Target, a PRC-barrel domain-containing protein from Euryarchaeota: MTRVFARSLSRKKVMSNDGKVIGTLKNLRVDFDSGQVVEMLVHPDASFDTSNYDMEDDKILKVSFEAVKDIKDYIVVDRYLARK

Starting nanobody (VHH), numbered sequentially along the chain: EVQLVESGGGLVQPGGSLRLSCAASGFDFDDYNMYWVRQAPGKGLEWVATIIPGLDFSYYVDSVKGRFTISRDNAKKSLYLQMNSLRAEDTAVYYCARFRFGDLPKSLEELLSYYRGQGTLVTVSS

The predicted pose of the binder on its target:
């Protein structure tokens, strides 16, 4: 079973490992059978081309958590692993 | 050389409290998601709680929400589970586990297959 969490999340910026600004973390989707984070829900930056990515409601970028490389001041993502 | 060692279990009455600890060594603790998983006698594995480094974020299976608190101390390379208002249904062996960003295990069995200790037994009984 998966659920979406919005409360108490840091609104960290999401960037690619090649230096592109992607957006801002809005939520996480979690599988409650395994306790794993499945994907991030990201409000995309206006400059980011979302055409090759899964979207929720045509406005929110869905980024597989498998694409996350690091979480420090920014969430760093491999933007090719994050593509559809 | 990667080690996770659970401690703090014991016999406790319903309504009581225990604090479990998990001492980690042999890896860069700060870079790993950490988990508590339990196995009741004769039952399968059940995920209990997850804490994600860097997001200041933790979450719980519904049956323990409001009673259990997962926390970590990166300086001490330690993971904790504070268990309050314990119930008979919480009786289980508790294991800690780790997984790196970007590597999502497909099951709790896979999660525990890489690195786990002996677990720590919590018995909630009158």
């Amino acid at each position: 079973m998966t659920r979406v969490f919005a409360r108490s999340l840091s609104r960290k910026k999401v960037m690619s490992n090649d230096g592109k600004v992607i957006g801002t973390l809005k939520n996480l989707r979690v599988d409650f059978d395994s306790g794993q984070v499945v994907e991030m829900l990201v409000h995309p930056d206006a400059s980011f081309d979302t055409s090759n990515y899964d979207m929720e409601d045509d406005k929110i970028l869905k980024v597989s958590f498998e694409a996350v490389k690091d979480i420090k001041d920014y969430i760093v993502v491999d933007r090719y692993l994050a593509r559809k | 050389e990667v080690q996770l060692v659970e401690s703090g279990g014991g016999l406790v009455q319903p309504g009581g409290s225990l604090r479990l600890s998990c001492a980690a060594s042999g890896f860069d603790f700060d870079d790993y998601n950490m988990y508590w998983v339990r196995q009741a006698p004769g039952k399968g594995l059940e995920w209990v709680a997850t804490i994600i480094p860097g997001l200041d974020f933790s979450y719980y299976v519904d049956s323990v929400k409001g009673r259990f608190t997962i926390s970590r101390d990166n300086a001490k390379k330690s993971l904790y589970l504070q268990m309050n208002s314990l119930r008979a249904e919480d009786t289980a062996v508790y294991y800690c586990a780790r997984f790196r960003f970007g590597d999502l295990p497909k099951s709790l069995e896979e999660l525990l297959s890489y690195y786990r200790g002996q677990g720590t037994l919590v018995t909630v009984s009158s």

All structures and binding outcomes described here are computational predictions, not measurements.

The first design makes F57G in CDR2 of the starting nanobody, which is the reference until a variant outranks it. All told, this variant is predicted to bind far more weakly. F57 rests against the target's L9 and L28, and with glycine in its place the binder cannot be positioned reliably. Losing the ring probably leaves those leucines uncovered and loosens the loop.

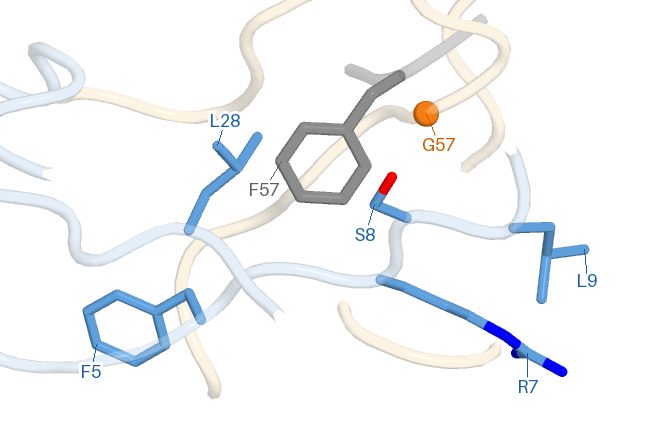
F57G beside target F5, L9 and L28, with the old side chain in gray, the new one in orange and target residues in blue. The close-ups each come from a single predicted structure, whose polar contacts are dashed; only those that persist from model to model count as bonds in the text.

With D31S in CDR1, predicted affinity seems about the same as that of the reference. D31 forms a salt bridge with target K72 but also lies near the negative charge of target D70, whereas serine makes no lasting contact. The lost attraction and the relieved repulsion may roughly cancel. D31 stays.

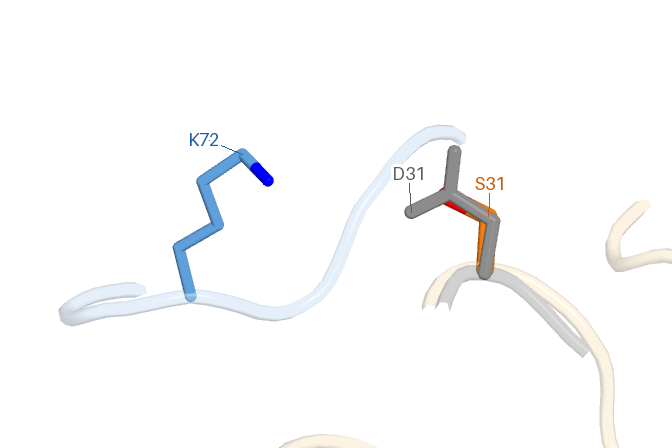
D31S beside target K72.

The F57W mutant is expected to bind less avidly than the reference. Tryptophan keeps the contacts with target L9 and L28 and adds target F5, but the binder's L55 loses touch with target I75. The larger ring may shift the loop at its neighbor's expense, so phenylalanine appears the better fit and is kept.

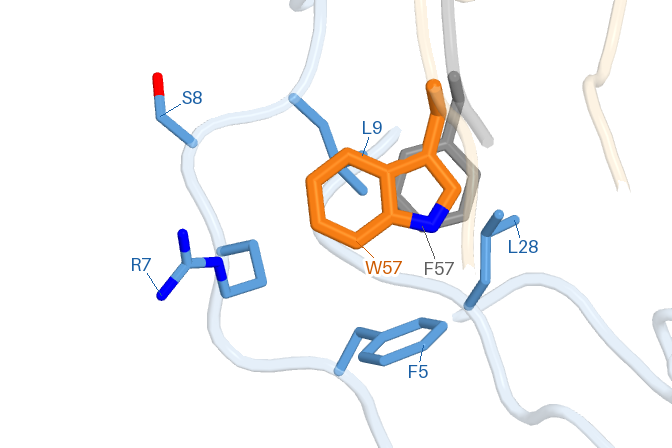
F57W with target F5, L9 and L28.

The next design pairs Y35L in CDR1 with L55F in CDR2, and its modelled binding is impaired. Y35 lies against target Q36 and hydrogen-bonds to it, while leucine, shorter and without a hydroxyl, finds no stable partner. The binder's P105 also loses target Q36. At position 55, phenylalanine retains target K12 and I71 but trades I75 for L25. Either change could be responsible, and neither is carried forward.

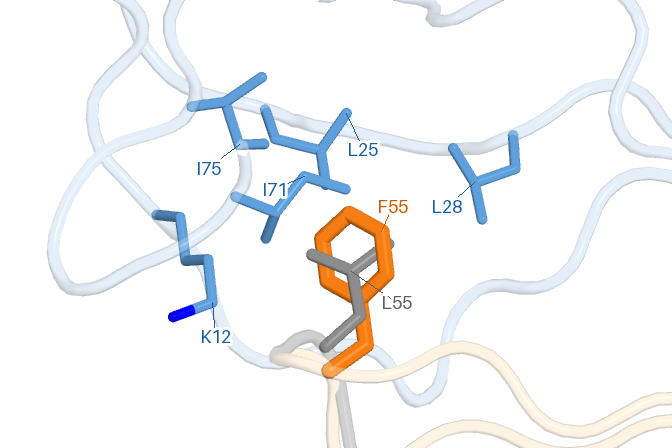
L55F among target K12, L25, I71 and I75.

The binder bearing L55P is predicted to engage the target far less tightly than the reference does. L55 nestles against target K12, I71 and I75, and the proline variant yields no dependable binding arrangement. Proline has less reach than leucine and restricts the backbone, so it may both vacate this largely nonpolar site and distort CDR2.

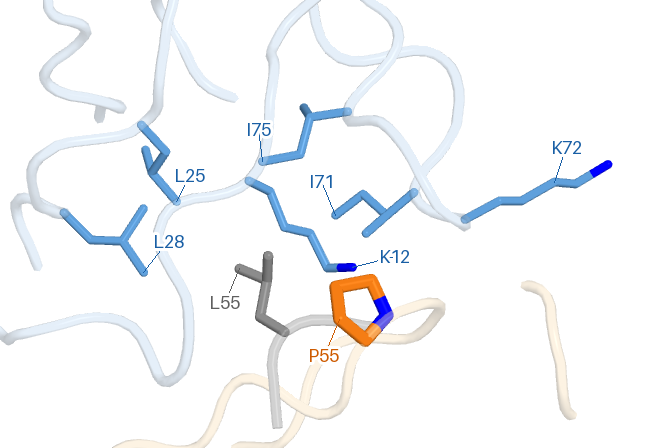
L55P near target K12, I71 and I75.

Also in CDR2, the T50N variant is computed to bind much more weakly. T50 hydrogen-bonds to the backbone of target G35. Asparagine can make such bonds too, but this variant has no trustworthy placement on the target. A backbone partner offers little room for adjustment, and the longer amide side chain may not fit where the threonine hydroxyl does.

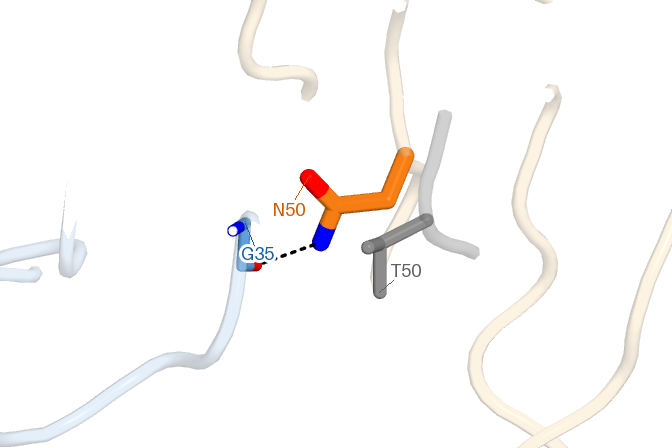
T50N next to target G35.

In CDR3, F101I and L104R together give a higher predicted affinity than the reference has. Isoleucine keeps phenylalanine's hydrophobic contacts with target F65, V68 and I71 and drops the one with the charged D70. L104 offers target E66 only a nonpolar surface, whereas arginine forms a salt bridge with it and also reaches target Q36. Elsewhere, the binder's Y59 picks up target F5. Both new side chains plausibly match their surroundings better, though their shares of the gain cannot be separated. This design becomes the reference.

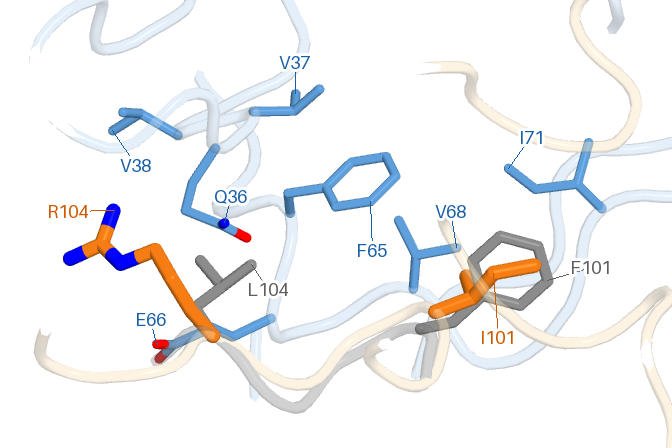
F101I and L104R with target Q36, F65, E66, V68 and I71.

Built on that design, the Y35W and Y59G double mutant is expected to bind far less avidly. Y59 in CDR2 spans target F5, V30, G35 and V37 and hydrogen-bonds to the backbone of the last two, and glycine keeps none of this. W35 leans on target G35 and Q36 without tyrosine's hydrogen bond. Other contacts rearrange, with binder F57 gaining target V30, for example, and binder L108 losing target S34. Removal of the well-connected Y59 is the likeliest cause, although Y35W may contribute.

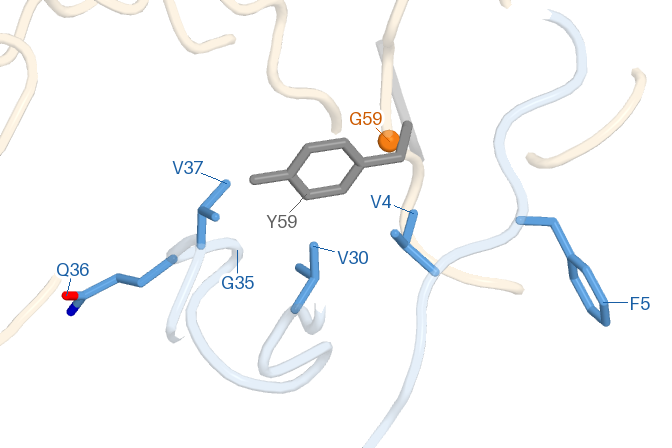
Y59G facing target F5, V30, G35 and V37.

Another design combines the reversion I101F with R104G, and binding-wise it is predicted to be impaired. Phenylalanine again meets target D70, while glycine only grazes target Q36 and E66 and cannot form the salt bridge. Around target Q36, the binder gains contacts from F99 and the K106 backbone but loses the P105 contact and the Y35 hydrogen bond. The result fits a useful role for the charge pair without isolating it.

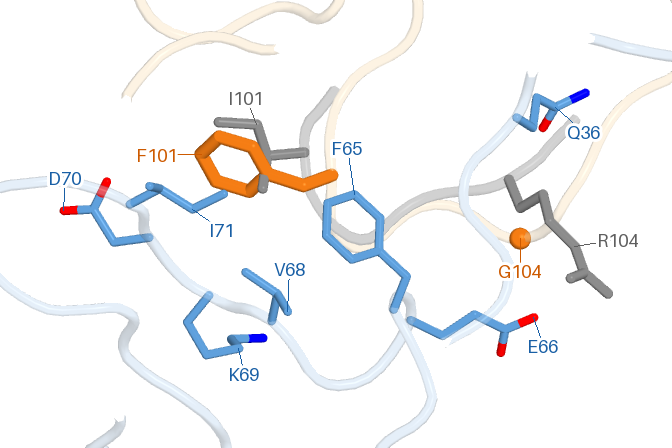
I101F and R104G with target Q36, F65, E66 and D70.

With I52H in CDR2, the modelled binder engages the target far less tightly than the reference does. Histidine keeps isoleucine's contact with target V37 and adds target F65. However, binder I101 loses that same F65, binder L55 loses target I75, and the bridge from binder D31 to target K72 breaks. A polar ring seems ill suited to this hydrophobic spot and may displace its neighbors.

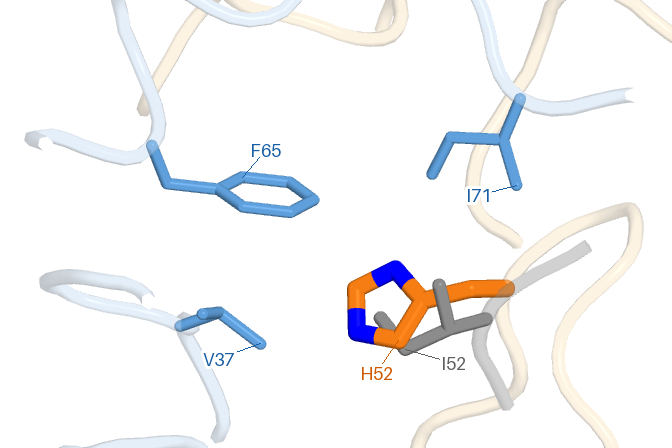
I52H near target V37, F65 and I71.

All told, the variant with D56N in CDR2 and G102N in CDR3 is predicted to bind more weakly. Position 56 stays marginal, brushing target S8 instead of L9. G102 only skims target F65, E66 and V68, whereas asparagine settles against E66. Meanwhile binder R104 loses target Q36, and binder D31 its salt bridge. Adding a side chain at 102 may nudge the loop, though the charge removed at 56 could matter too.

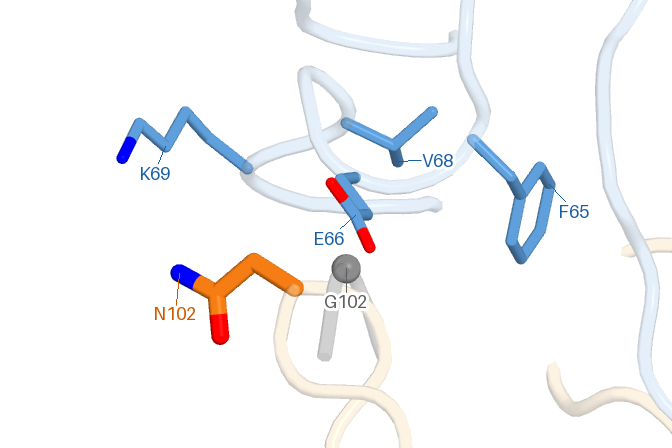
G102N beside target F65, E66 and V68.

At the same positions, D56G with G102Y gives a computed affinity far below that of the reference. G56 has no persistent partner, and Y102, for all its size, makes only glancing contact with target E66, V68 and K69. Binder I101 loses target V68, and binder D31 again loses its bridge. The tyrosine may disturb CDR3, or the glycine may slacken CDR2, but the contacts do not readily explain so large a drop.

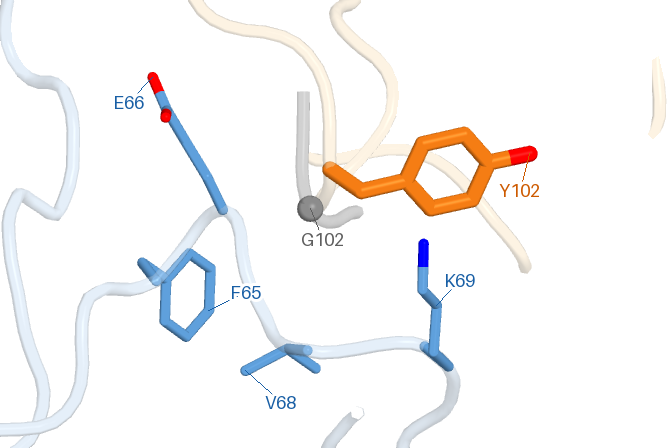
G102Y beside target E66, V68 and K69.

The mutant carrying I101L and R104P should, by prediction, bind less avidly than the reference. Leucine holds target F65 and I71 but exchanges the nonpolar V68 for the acidic D70. Proline still touches target E66, without the salt bridge or the contact with target Q36. Both changes plausibly worsen the chemical match, and the binder keeps I101 and R104.

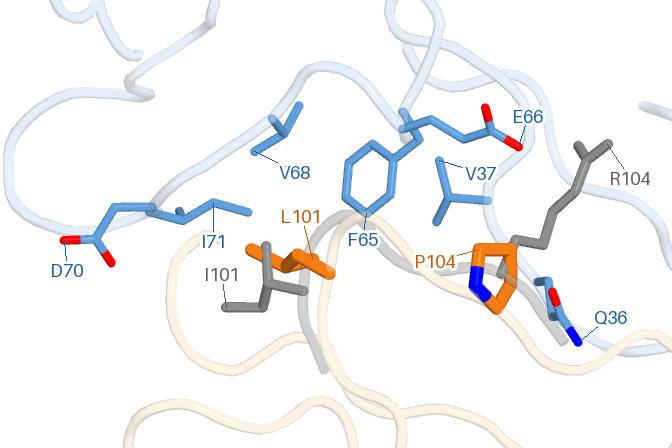
I101L and R104P with target F65, E66, V68, D70 and I71.

When D56M is combined with Y59H, predicted binding is impaired. Methionine makes no sustained contact, where aspartate had only a faint one. Histidine meets target F5, V30 and F32 but gives up tyrosine's packing and backbone hydrogen bonds at target G35 and V37. Binder I101 also parts from target F65 and V68. The shorter ring probably cannot reach the backbone groups that tyrosine does.

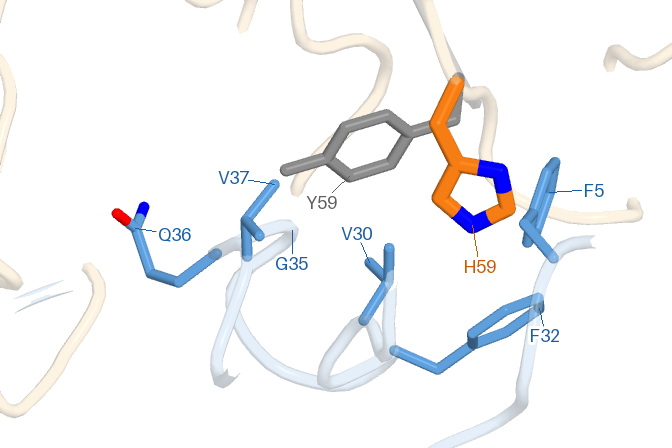
Y59H among target F5, V30, F32, G35 and V37.

The binder bearing L55F alone is expected to engage the target less tightly than the reference does. Phenylalanine keeps target K12, I71 and I75 and adds L25 and L28, yet binder I101 loses target V68. Touching more residues need not mean fitting better, and the ring may be bulky enough to shift CDR3 on the adjoining surface.

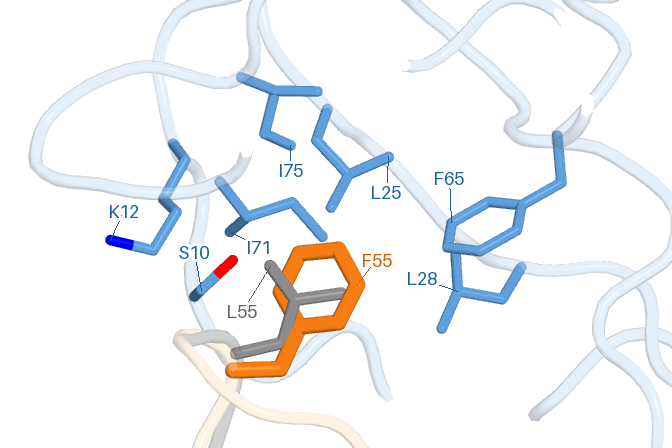
L55F among target K12, L25, L28, I71 and I75.

Taken together, Y59I and G102S give a variant modelled to bind more weakly. Isoleucine contacts only target V30 and F32, and its side chain cannot replace tyrosine's hydrogen bonds. Serine, like glycine, hardly meets the target. The binder's D31, L55 and I101 lose target K72, I75 and F65, respectively. Hydrophobic character alone seems insufficient at 59, though serine may share the cost.

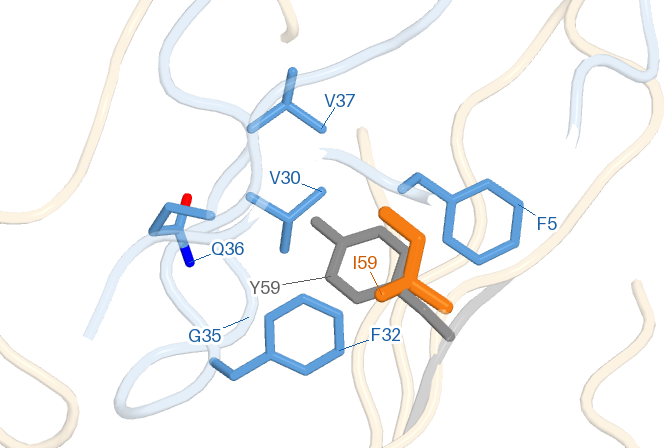
Y59I facing target V30, F32, G35 and V37.

With P105F in CDR3, predicted affinity is higher than that of the reference. Proline simply rests on target Q36, whereas phenylalanine covers target S34 as well and hydrogen-bonds to Q36 through its own backbone. The binder's Y35 and R104 both let go of target Q36. Replacing proline frees a backbone NH and here adds a broad ring, which together may outweigh those losses. The change is kept.

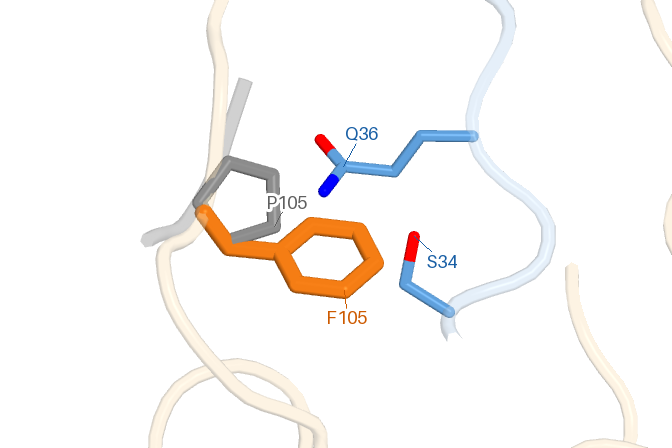
P105F with target S34 and Q36.

The best design overall carries F101I, L104R and P105F and is predicted to bind far more strongly than the start. Its interface is modelled with confidence and also includes a salt bridge from the binder's framework residue D62 to target R3.

Final sequence: EVQLVESGGGLVQPGGSLRLSCAASGFDFDDYNMYWVRQAPGKGLEWVATIIPGLDFSYYVDSVKGRFTISRDNAKKSLYLQMNSLRAEDTAVYYCARFRIGDRFKSLEELLSYYRGQGTLVTVSS

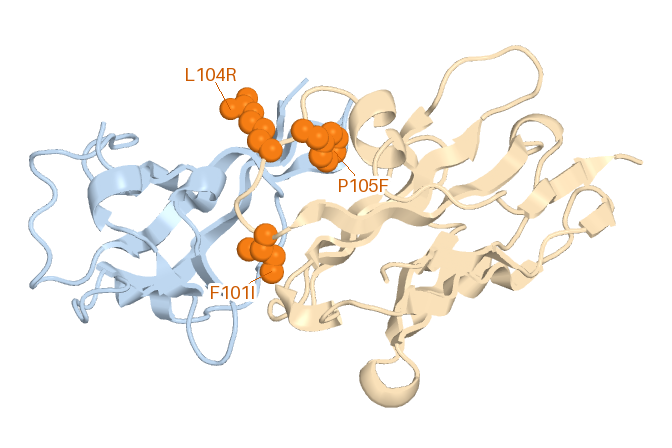
The whole final complex, with the target in pale blue, the binder in pale orange and side chains that differ from the start as orange spheres.

For this target, the predictions favor a closely fitted CDR2. The binder's I52, L55 and F57 cover the hydrophobic surface formed by target V37, I71, I75, L9 and L28, while its T50 and Y59 hydrogen-bond to the backbone of target G35, beside the framework's W47. In CDR3, they favor isoleucine at 101 against target F65, V68 and I71, together with a long positive side chain at 104 for target E66. At 105 they prefer an aromatic residue, over target S34 and Q36, to proline.

Binder position 31 tolerates serine. The predictions argue against a polar ring at 52, proline or phenylalanine at 55, glycine or a larger ring at 57, and asparagine at 50. Designs replacing the binder's Y35, D56, Y59 or G102 also rank lower, but always with a second change, so the evidence for keeping each is less direct.